Scientist: The starting design is a nanobody against an RNA-binding protein from Eubacteriales, or possibly one domain of it.

Target sequence: MCESNAYLKDGDNEVMLMESVDTIEPYENGLKLMDSFGKQMFIKAKIKNMTLLNHRIILEKLPLDNL

Starting nanobody: DVQLVESGGGLVQPGGSLRLSCAASGDIRSTLFMGWYRQAPGKQRELVATIMSSGSINYADSVKGRFTISRDNAKNTVYLQMNSLRPEDTAVYYCNALIQRSEGRYDWYWGQGTLVTVSS

Computed backbone of the complex, before any changes:
């Protein structure tokens, strides 16, 4: 019903990556997000938490990129 | 193709200052996040300072008050002003950025690093 927005968090700061997220799925070593209009985003990040009553999906950078 | 190039490292006495620069070049649509990490020999890479496209800044506790991060959006460049340097700041400093090359594609990029040595 209510749609959630995805943010990238860094310390106490965050930036919105996508509004109205419809799906999130694993893709390669990261995530594939799709909004309600079919717009896609691919990002190497992990889900830190979701506070669905607040309509927020928080992503963060993968720990230590050894590449 | 995108490339990050760090500069400004070197040898400095304790209490001294250095200014690091990291320029992103290539096929860049936007840069969402830029920052500095460092790695001393035998240690894990650690966050030093980061700056988001919004201007929001995050510092590691160990560098607060001594280091200042800034960015020049027109040049896709991030700077790290390092003051009151200590021997424990000795490390290779790596630039890191989240860069959009095309719509819907955001990837992380790393530079090759610049060595900072703080020695009495």
């Amino acid at each position: 019903m209510c749609e959630s927005n995805a943010y990238l968090k860094d310390g106490d700061n965050e930036v919105m990556l996508m509004e109205s997220v419809d799906t999130i799925e694993p893709y390669e070593n990261g995530l594939k997000l799709m909004d309600s209009f079919g717009k896609q985003m691919f990002i190497k990040a992990k889900i830190k938490n979701m506070t669905l009553l607040n309509h927020r999906i928080i992503l963060e950078k993968l720990p230590l990129d050894n590449l | 193709d995108v490339q990050l190039v760090e500069s400004g490292g070197g040898l400095v006495q304790p209490g001294g200052s250095l200014r690091l620069s990291c320029a992103a070049s290539g096929d860049i649509r936007s840069t969402l996040f830029m920052g500095w990490y460092r790695q001393a020999p035998g240690k894990q890479r650690e966050l030093v300072a980061t700056i988001m496209s919004s201007g929001s800044i995050n510092y590691a506790d160990s560098v607060k008050g001594r280091f200042t991060i800034s960015r020049d959006n027109a040049k896709n460049t991030v700077y790290l002003q390092m003051n009151s340097l200590r021997p424990e700041d000795t490390a290779v400093y790596y630039c890191n950025a989240l860069i959009q090359r095309s719509e819907g594609r955001y990837d992380w990029y790393w530079g090759q690093g610049t060595l900072v040595t703080v020695s009495s």

How does it sit?

Colleague: All structures and outcomes here are computed predictions, with no binding measurements behind them. Numbering is sequential along each chain and follows no antibody scheme.

The nanobody's CDR1 and CDR2 loops cover the target from Asp10 to Val15. CDR3 makes backbone hydrogen bonds with the strand carrying target Phe42, and its Trp108 lies against target Leu8, Lys44 and Lys61. Binder Tyr37 and Asn96 hydrogen-bond to that same Lys61. Each variant carries replacements in the nanobody and is compared with the parent, the best design so far.

Scientist: What does p.Tyr106Glu do in CDR3?

Colleague: The modelled interaction gets weaker. The tyrosine rests on target Met41 while its backbone bonds to target Phe42. With glutamate, the nanobody cannot be placed reliably, perhaps because a charged group is a poor substitute for a ring beside methionine.

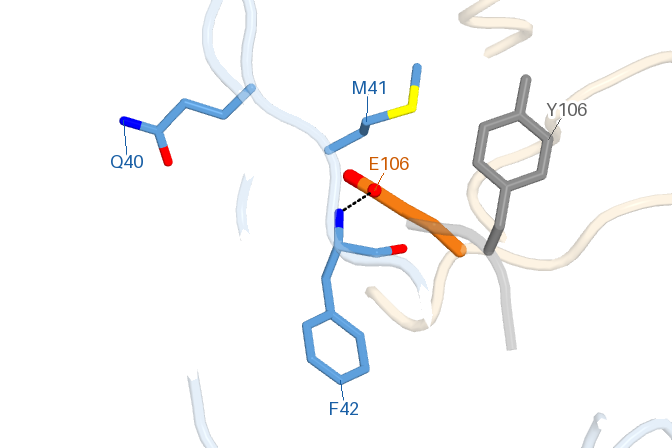
Replacement p.Tyr106Glu, with the old side chain in gray, the new one in orange, and target Gln40, Met41 and Phe42 in blue. Here and below, any dashes link polar atoms that lie close in one sampled model; the text goes by what most predictions agree on, which may be fewer bonds.

Scientist: And p.Ile57Val in CDR2?

Colleague: Predicted affinity is essentially unchanged, so the parent stays. Either residue hydrogen-bonds to target Asn13 through its backbone, which probably explains why a shorter side chain is tolerated. A salt bridge also appears between binder Arg105 and target Glu28, without evident benefit.

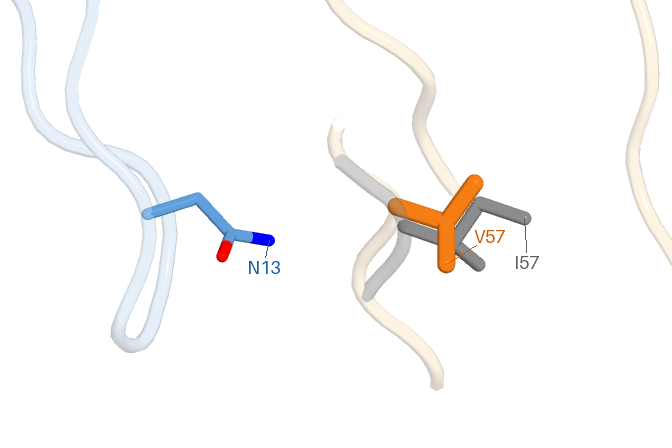
Replacement p.Ile57Val beside target Asn13.

Scientist: What about p.Thr50Lys in the same loop?

Colleague: It is expected to reduce affinity. Threonine hydrogen-bonds to target Asp10, whereas the variant has no dependable pose. Lysine might seem a natural partner for aspartate, but it may be too long for a spot that threonine already reaches.

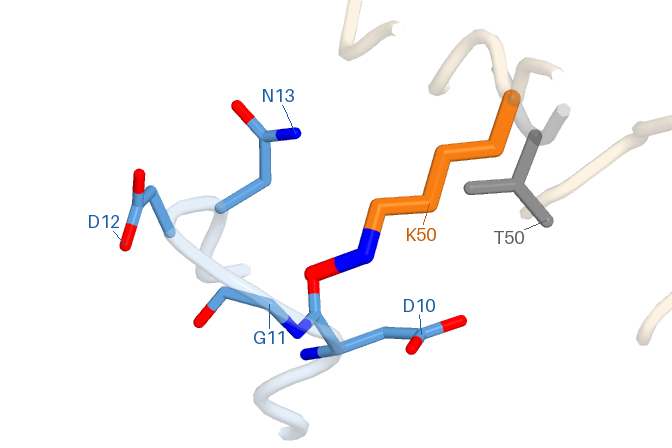
Replacement p.Thr50Lys with target Asp10, Gly11, Asp12 and Asn13.

Scientist: How does p.Met52Leu, also in CDR2, fare?

Colleague: The modelled interaction gets stronger, and this variant becomes the parent. Leucine covers the same target residues as methionine: Asp10, Asn13, Glu14 and Val15. Its branched, less flexible side chain may fit that patch more snugly. Elsewhere, binder Tyr106 gains contact with target Ile43.

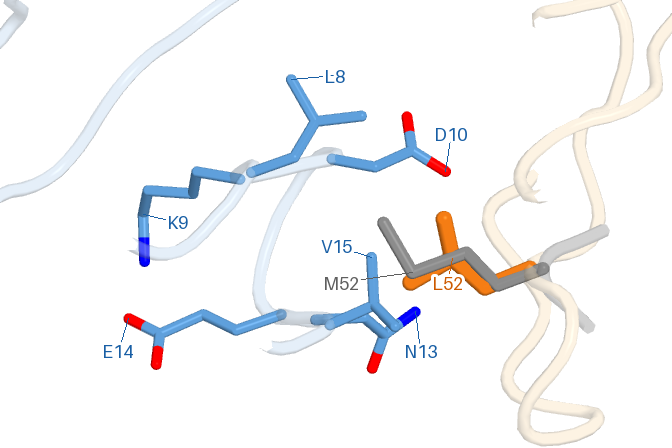
Replacement p.Met52Leu against the target stretch from Leu8 to Val15.

Scientist: What happens with p.Leu52His?

Colleague: Expected affinity falls, so leucine stays. The model gives no trustworthy arrangement for the histidine variant. A flat, polar ring may be unable to reproduce leucine's fit against target Val15 and its neighbours.

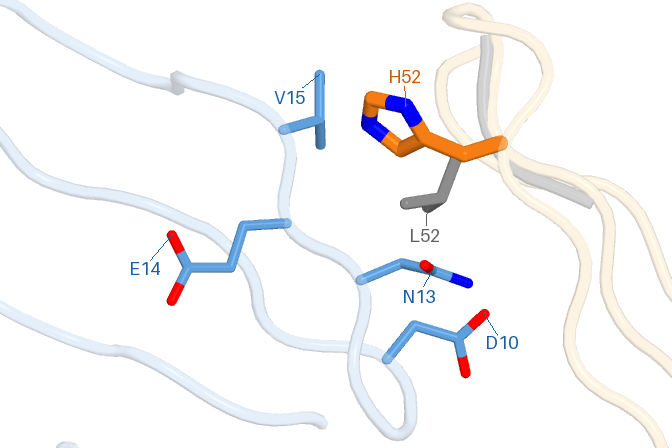
Replacement p.Leu52His, laid onto the earlier design's pose, with target Asp10, Asn13, Glu14 and Val15.

Scientist: Suppose p.Phe33Pro in CDR1 comes with p.Ser53Arg, p.Ser56Lys and p.Ile57Thr in CDR2?

Colleague: Together they weaken the modelled interaction. In the parent, Phe33 lies against target Asp10, Ser53 grazes target Val15, and Ser56 and Ile57 meet target Asn13. The variant's placement is uncertain. Proline could distort the backbone, or the long cationic side chains could crowd the site, but no replacement can be singled out.

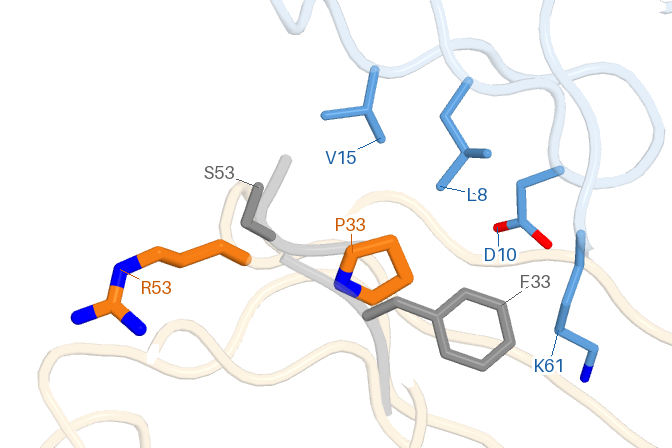
Replacements p.Phe33Pro and p.Ser53Arg with target Leu8, Asp10, Val15 and Lys61.

Scientist: Back in CDR3, what does p.Tyr106Trp do?

Colleague: It is expected to enhance affinity, and it joins Leu52 in the parent. Like tyrosine, tryptophan contacts target Met41 and Ile43 and bonds to the backbone of target Phe42. Since the partners are the same, the gain may come from a broader ring covering those hydrophobic side chains more fully.

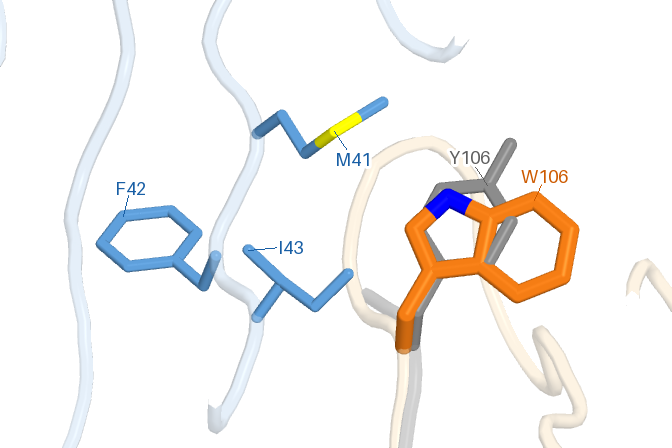
Replacement p.Tyr106Trp beside target Met41, Phe42 and Ile43.

Scientist: What about p.Phe33Arg, p.Ser56Thr, p.Asn96Trp and p.Trp106Leu, spread across all three loops?

Colleague: The modelled interaction gets much weaker. In the parent these positions meet target Asp10, Asn13, Lys61 and the Met41 to Ile43 strand, respectively. No reliable pose emerges for the variant. Losing the rings at binder positions 33 and 106 might contribute, though the effects cannot be separated.

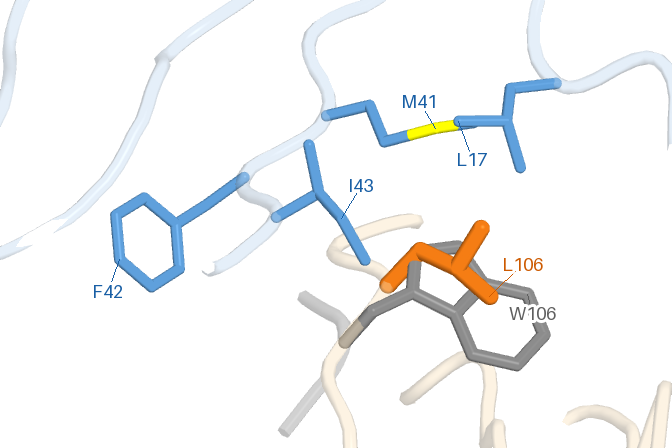
Replacement p.Trp106Leu with target Leu17, Met41, Phe42 and Ile43.

Scientist: And p.Leu32Phe and p.Phe33Ile in CDR1, together with p.Leu52Ile and p.Trp106Arg?

Colleague: That set is expected to reduce affinity sharply. Binder Phe32 adds target Leu17 to its Val15 contact, and Ile33 still meets target Asp10, but Ile52 loses target Asn13 and Glu14. Binder Arg106 keeps target Met41 and bonds to the backbone of Leu17, while giving up Ile43 and the backbone bond to Phe42.

Binder Gly104, Glu103 and Asn58 also lose their bonds to target Phe42, Lys39 and Asp10, respectively, although binder Trp108 gains contact with target Leu8. The new contacts apparently cannot make up for the losses, which include the strand pairing.

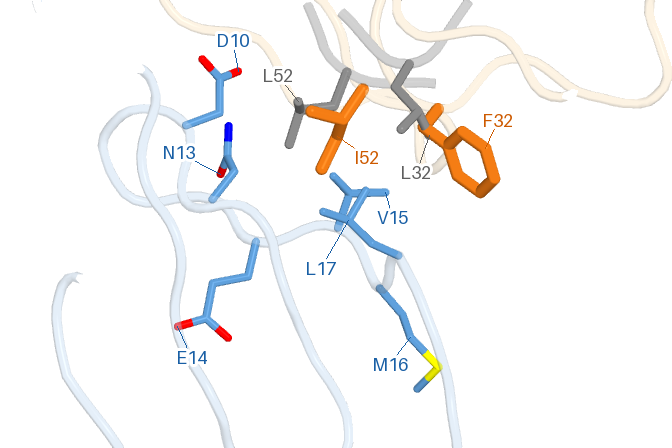
Replacements p.Leu52Ile and p.Leu32Phe with target Asp10 and Asn13 through Leu17.

Scientist: What does p.Leu52Lys do alone?

Colleague: Predicted affinity drops steeply. Leucine's patch includes the acidic target residues Asp10 and Glu14, yet lysine yields no convincing pose. Taken with histidine, this suggests that the site rewards a well-shaped nonpolar side chain more than an opposite charge.

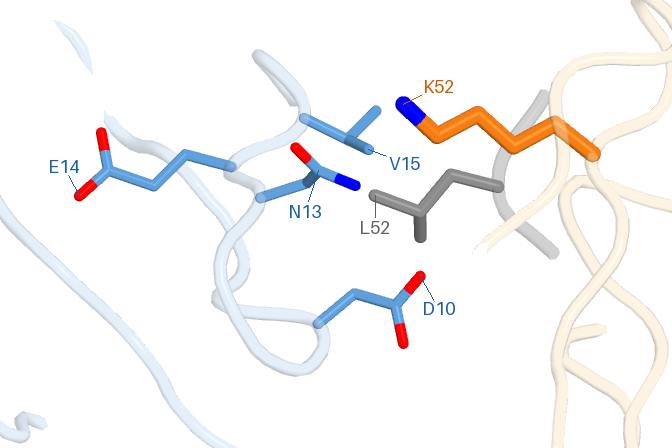
Replacement p.Leu52Lys with target Asp10, Asn13, Glu14 and Val15.

Scientist: How about p.Leu98Ala in CDR3?

Colleague: The modelled interaction becomes far weaker. In the parent, leucine only brushes target Leu8 and Ile43, so its direct contacts do not explain the size of the loss. With alanine the pose is unresolved. Leucine may fill space that supports the surrounding loop.

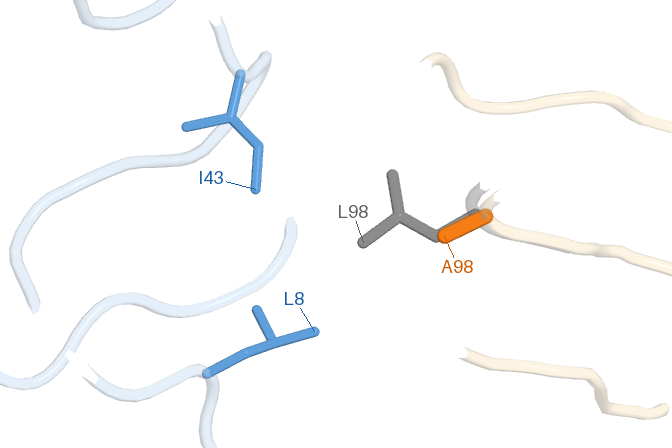
Replacement p.Leu98Ala, laid onto the earlier design's pose, with target Leu8 and Ile43.

Scientist: And p.Asp107Phe, further along that loop?

Colleague: A large reduction in affinity is expected. The aspartate forms a salt bridge with target Lys44, which phenylalanine cannot make. That charge pair may help hold CDR3 in place, though the variant's pose is too uncertain to show what the ring does.

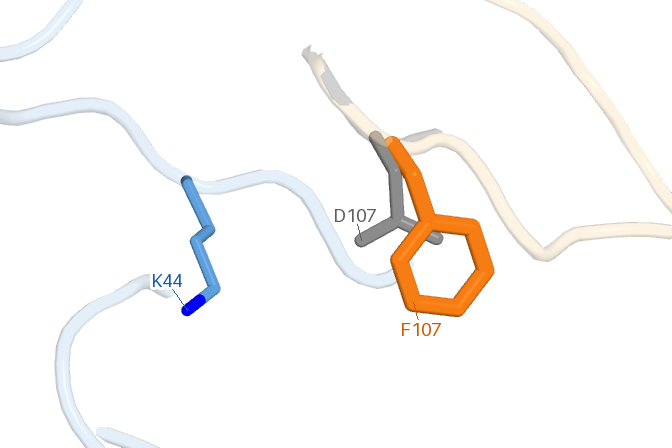
Replacement p.Asp107Phe beside target Lys44.

Scientist: What comes of p.Leu32Val and p.Phe33Tyr in CDR1, with p.Gly104Ala and p.Arg105Trp in CDR3?

Colleague: The modelled interaction gets much stronger, and all four pass into the parent. Val32 keeps the contact with target Val15, while Tyr33 reaches target Leu8 as well as Asp10. Ala104 retains glycine's backbone bond to target Phe42 and now also nestles against it and Gln40. Trp105 spans target Tyr27 and Phe42, where arginine meets only Phe42.

Binder Leu98 settles against target Ile43, and binder Glu103 loses its salt bridge to target Lys39. Wider packing seems to outweigh that loss, but the credit belongs to the group.

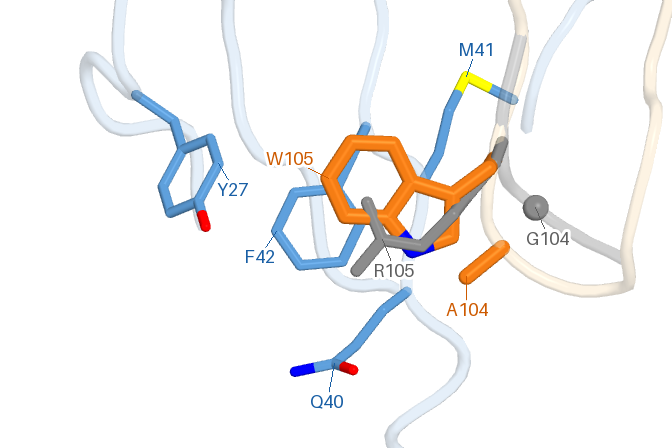
Replacements p.Gly104Ala and p.Arg105Trp with target Tyr27, Gln40, Met41 and Phe42.

Scientist: From there, what about p.Val32Ile, p.Tyr33Asn, p.Leu52Ser and p.Trp106Tyr?

Colleague: They are expected to reduce affinity greatly. Ile32 only skims target Val15 and Leu17, and Ser52 scarcely reaches the patch that leucine covers. Asn33 keeps target Leu8 and hydrogen-bonds to Asp10, while Tyr106 retains tryptophan's partners.

The polar contacts also shift: binder Tyr37 and Ser56 gain bonds to target Asp10 and Asn13 as binder Thr50 and Ile57 lose theirs. Thinner nonpolar packing is a plausible cause, without any one replacement being isolated.

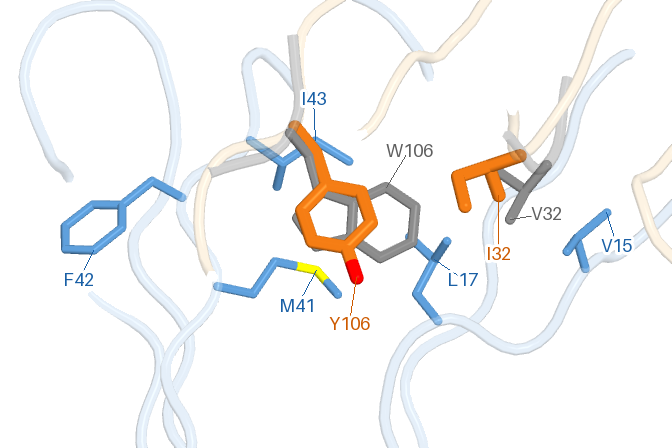
Replacements p.Trp106Tyr and p.Val32Ile with target Val15, Leu17, Met41, Phe42 and Ile43.

Scientist: What does the reversal p.Trp105Arg do by itself?

Colleague: It weakens the modelled interaction, so tryptophan stays. Arginine still lies against target Phe42 but loses Tyr27, and binder Val32 loses its packing with target Val15. This isolates a contribution from Trp105, probably because its ring suits that pair of aromatic target residues.

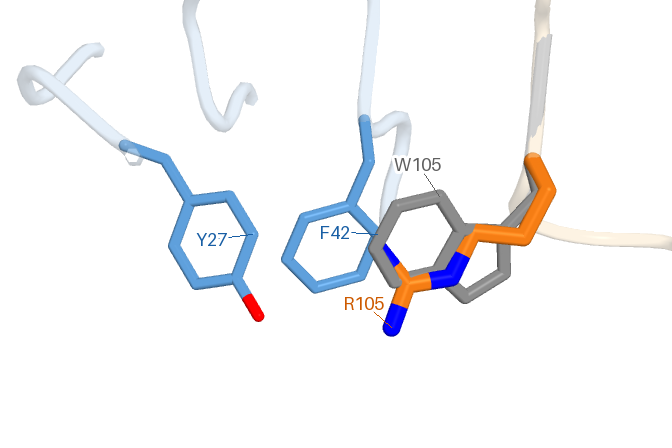
Replacement p.Trp105Arg beside target Tyr27 and Phe42.

Scientist: And p.Ser53Gly in CDR2?

Colleague: Expected affinity stays about level, and the parent is kept. Serine and glycine both make only glancing contact with target Val15, so the serine side chain seems to contribute little.

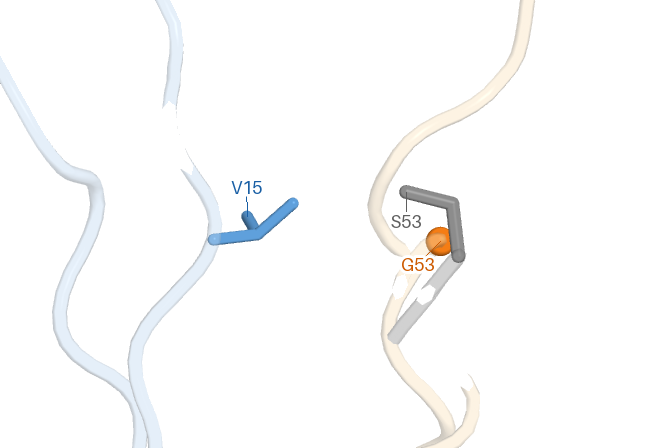
Replacement p.Ser53Gly near target Val15.

Scientist: How do p.Ser53Val and p.Ile57Asp in CDR2 fare with p.Leu98Trp and p.Trp105Asp in CDR3?

Colleague: The modelled interaction is far weaker. The parent's Leu98 sits against target Ile43 and its Trp105 against target Tyr27 and Phe42, while the CDR2 positions lie by target Val15 and Asn13. The variant cannot be positioned with confidence. Crowding at binder position 98 and a charge replacing the ring at 105 are both possible causes.

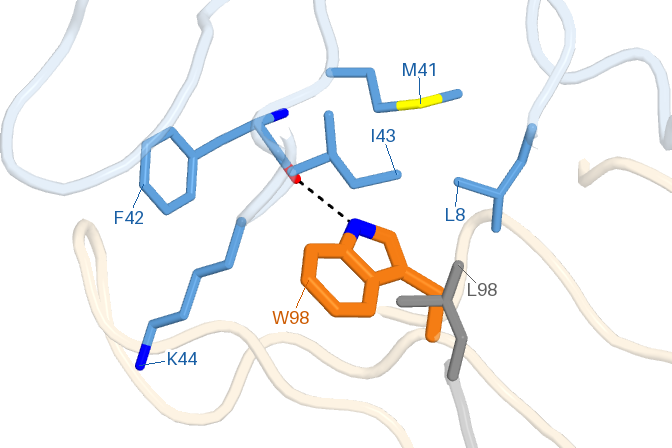
Replacement p.Leu98Trp with target Leu8 and Met41 through Lys44.

Scientist: What about p.Asn96Trp at the base of CDR3?

Colleague: It is expected to reduce affinity substantially, so the parent stands. Asparagine hydrogen-bonds to target Lys61. Tryptophan instead lies against target Lys61, Leu64 and Leu67, and binder Tyr37 also loses its bond to Lys61. The added bulk may deprive that lysine of polar partners, a cost the packing does not repay.

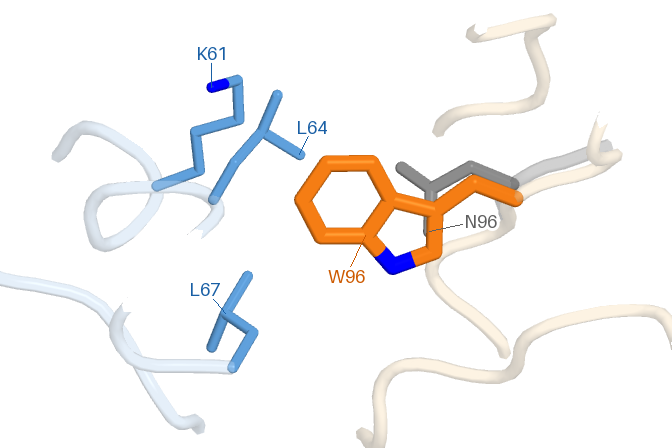
Replacement p.Asn96Trp with target Lys61, Leu64 and Leu67.

Scientist: Which design comes out best overall?

Colleague: The one carrying p.Leu32Val, p.Phe33Tyr, p.Met52Leu, p.Gly104Ala, p.Arg105Trp and p.Tyr106Trp. Its modelled interaction is much stronger than the starting design's, and its interface is predicted with confidence. Its framework residues Arg45 and Trp110 also rest against target Leu64.

Its sequence is: DVQLVESGGGLVQPGGSLRLSCAASGDIRSTVYMGWYRQAPGKQRELVATILSSGSINYADSVKGRFTISRDNAKNTVYLQMNSLRPEDTAVYYCNALIQRSEAWWDWYWGQGTLVTVSS

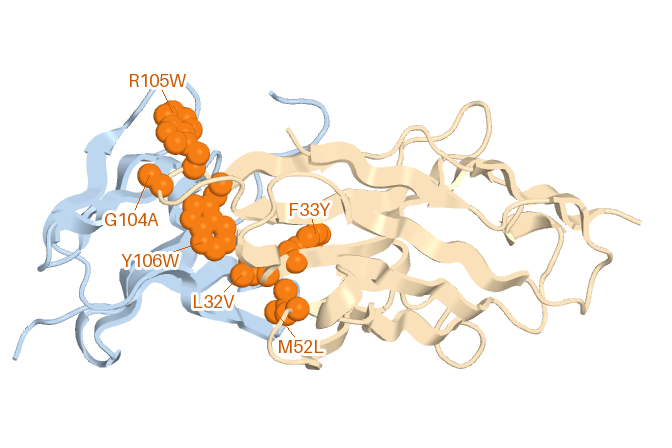
The whole final complex, with the target in pale blue, the binder in pale orange, and side chains that differ from the start as orange spheres.

Scientist: So what does this target want from a binder?

Colleague: The predictions favor a CDR3 that pairs its backbone with target Phe42 through positions 104 and 106, with large aromatic side chains alongside: Trp105 against target Tyr27 and Phe42, and Trp106 over target Met41 and Ile43. At binder position 52 they favor leucine, covering target Asp10 and Asn13 to Val15. Binder Val32, Tyr33 and Ala104 belong to the best combination, though their separate worth is unknown.

They also favor keeping binder Leu98 beside target Ile43, along with the polar partners of the target's charges: Thr50 for Asp10, Asp107 for Lys44, and Tyr37 and Asn96 for Lys61. Binder positions 53 and 57 tolerate a small trim.

The changes they disfavor are histidine or lysine at 52, glutamate at 106, arginine at 105, alanine at 98, and bulky rings in place of the polar side chains at 96 and 107. As lysine at 50 and 52 suggests, a nearby acidic target residue is not reason enough to add a positive charge.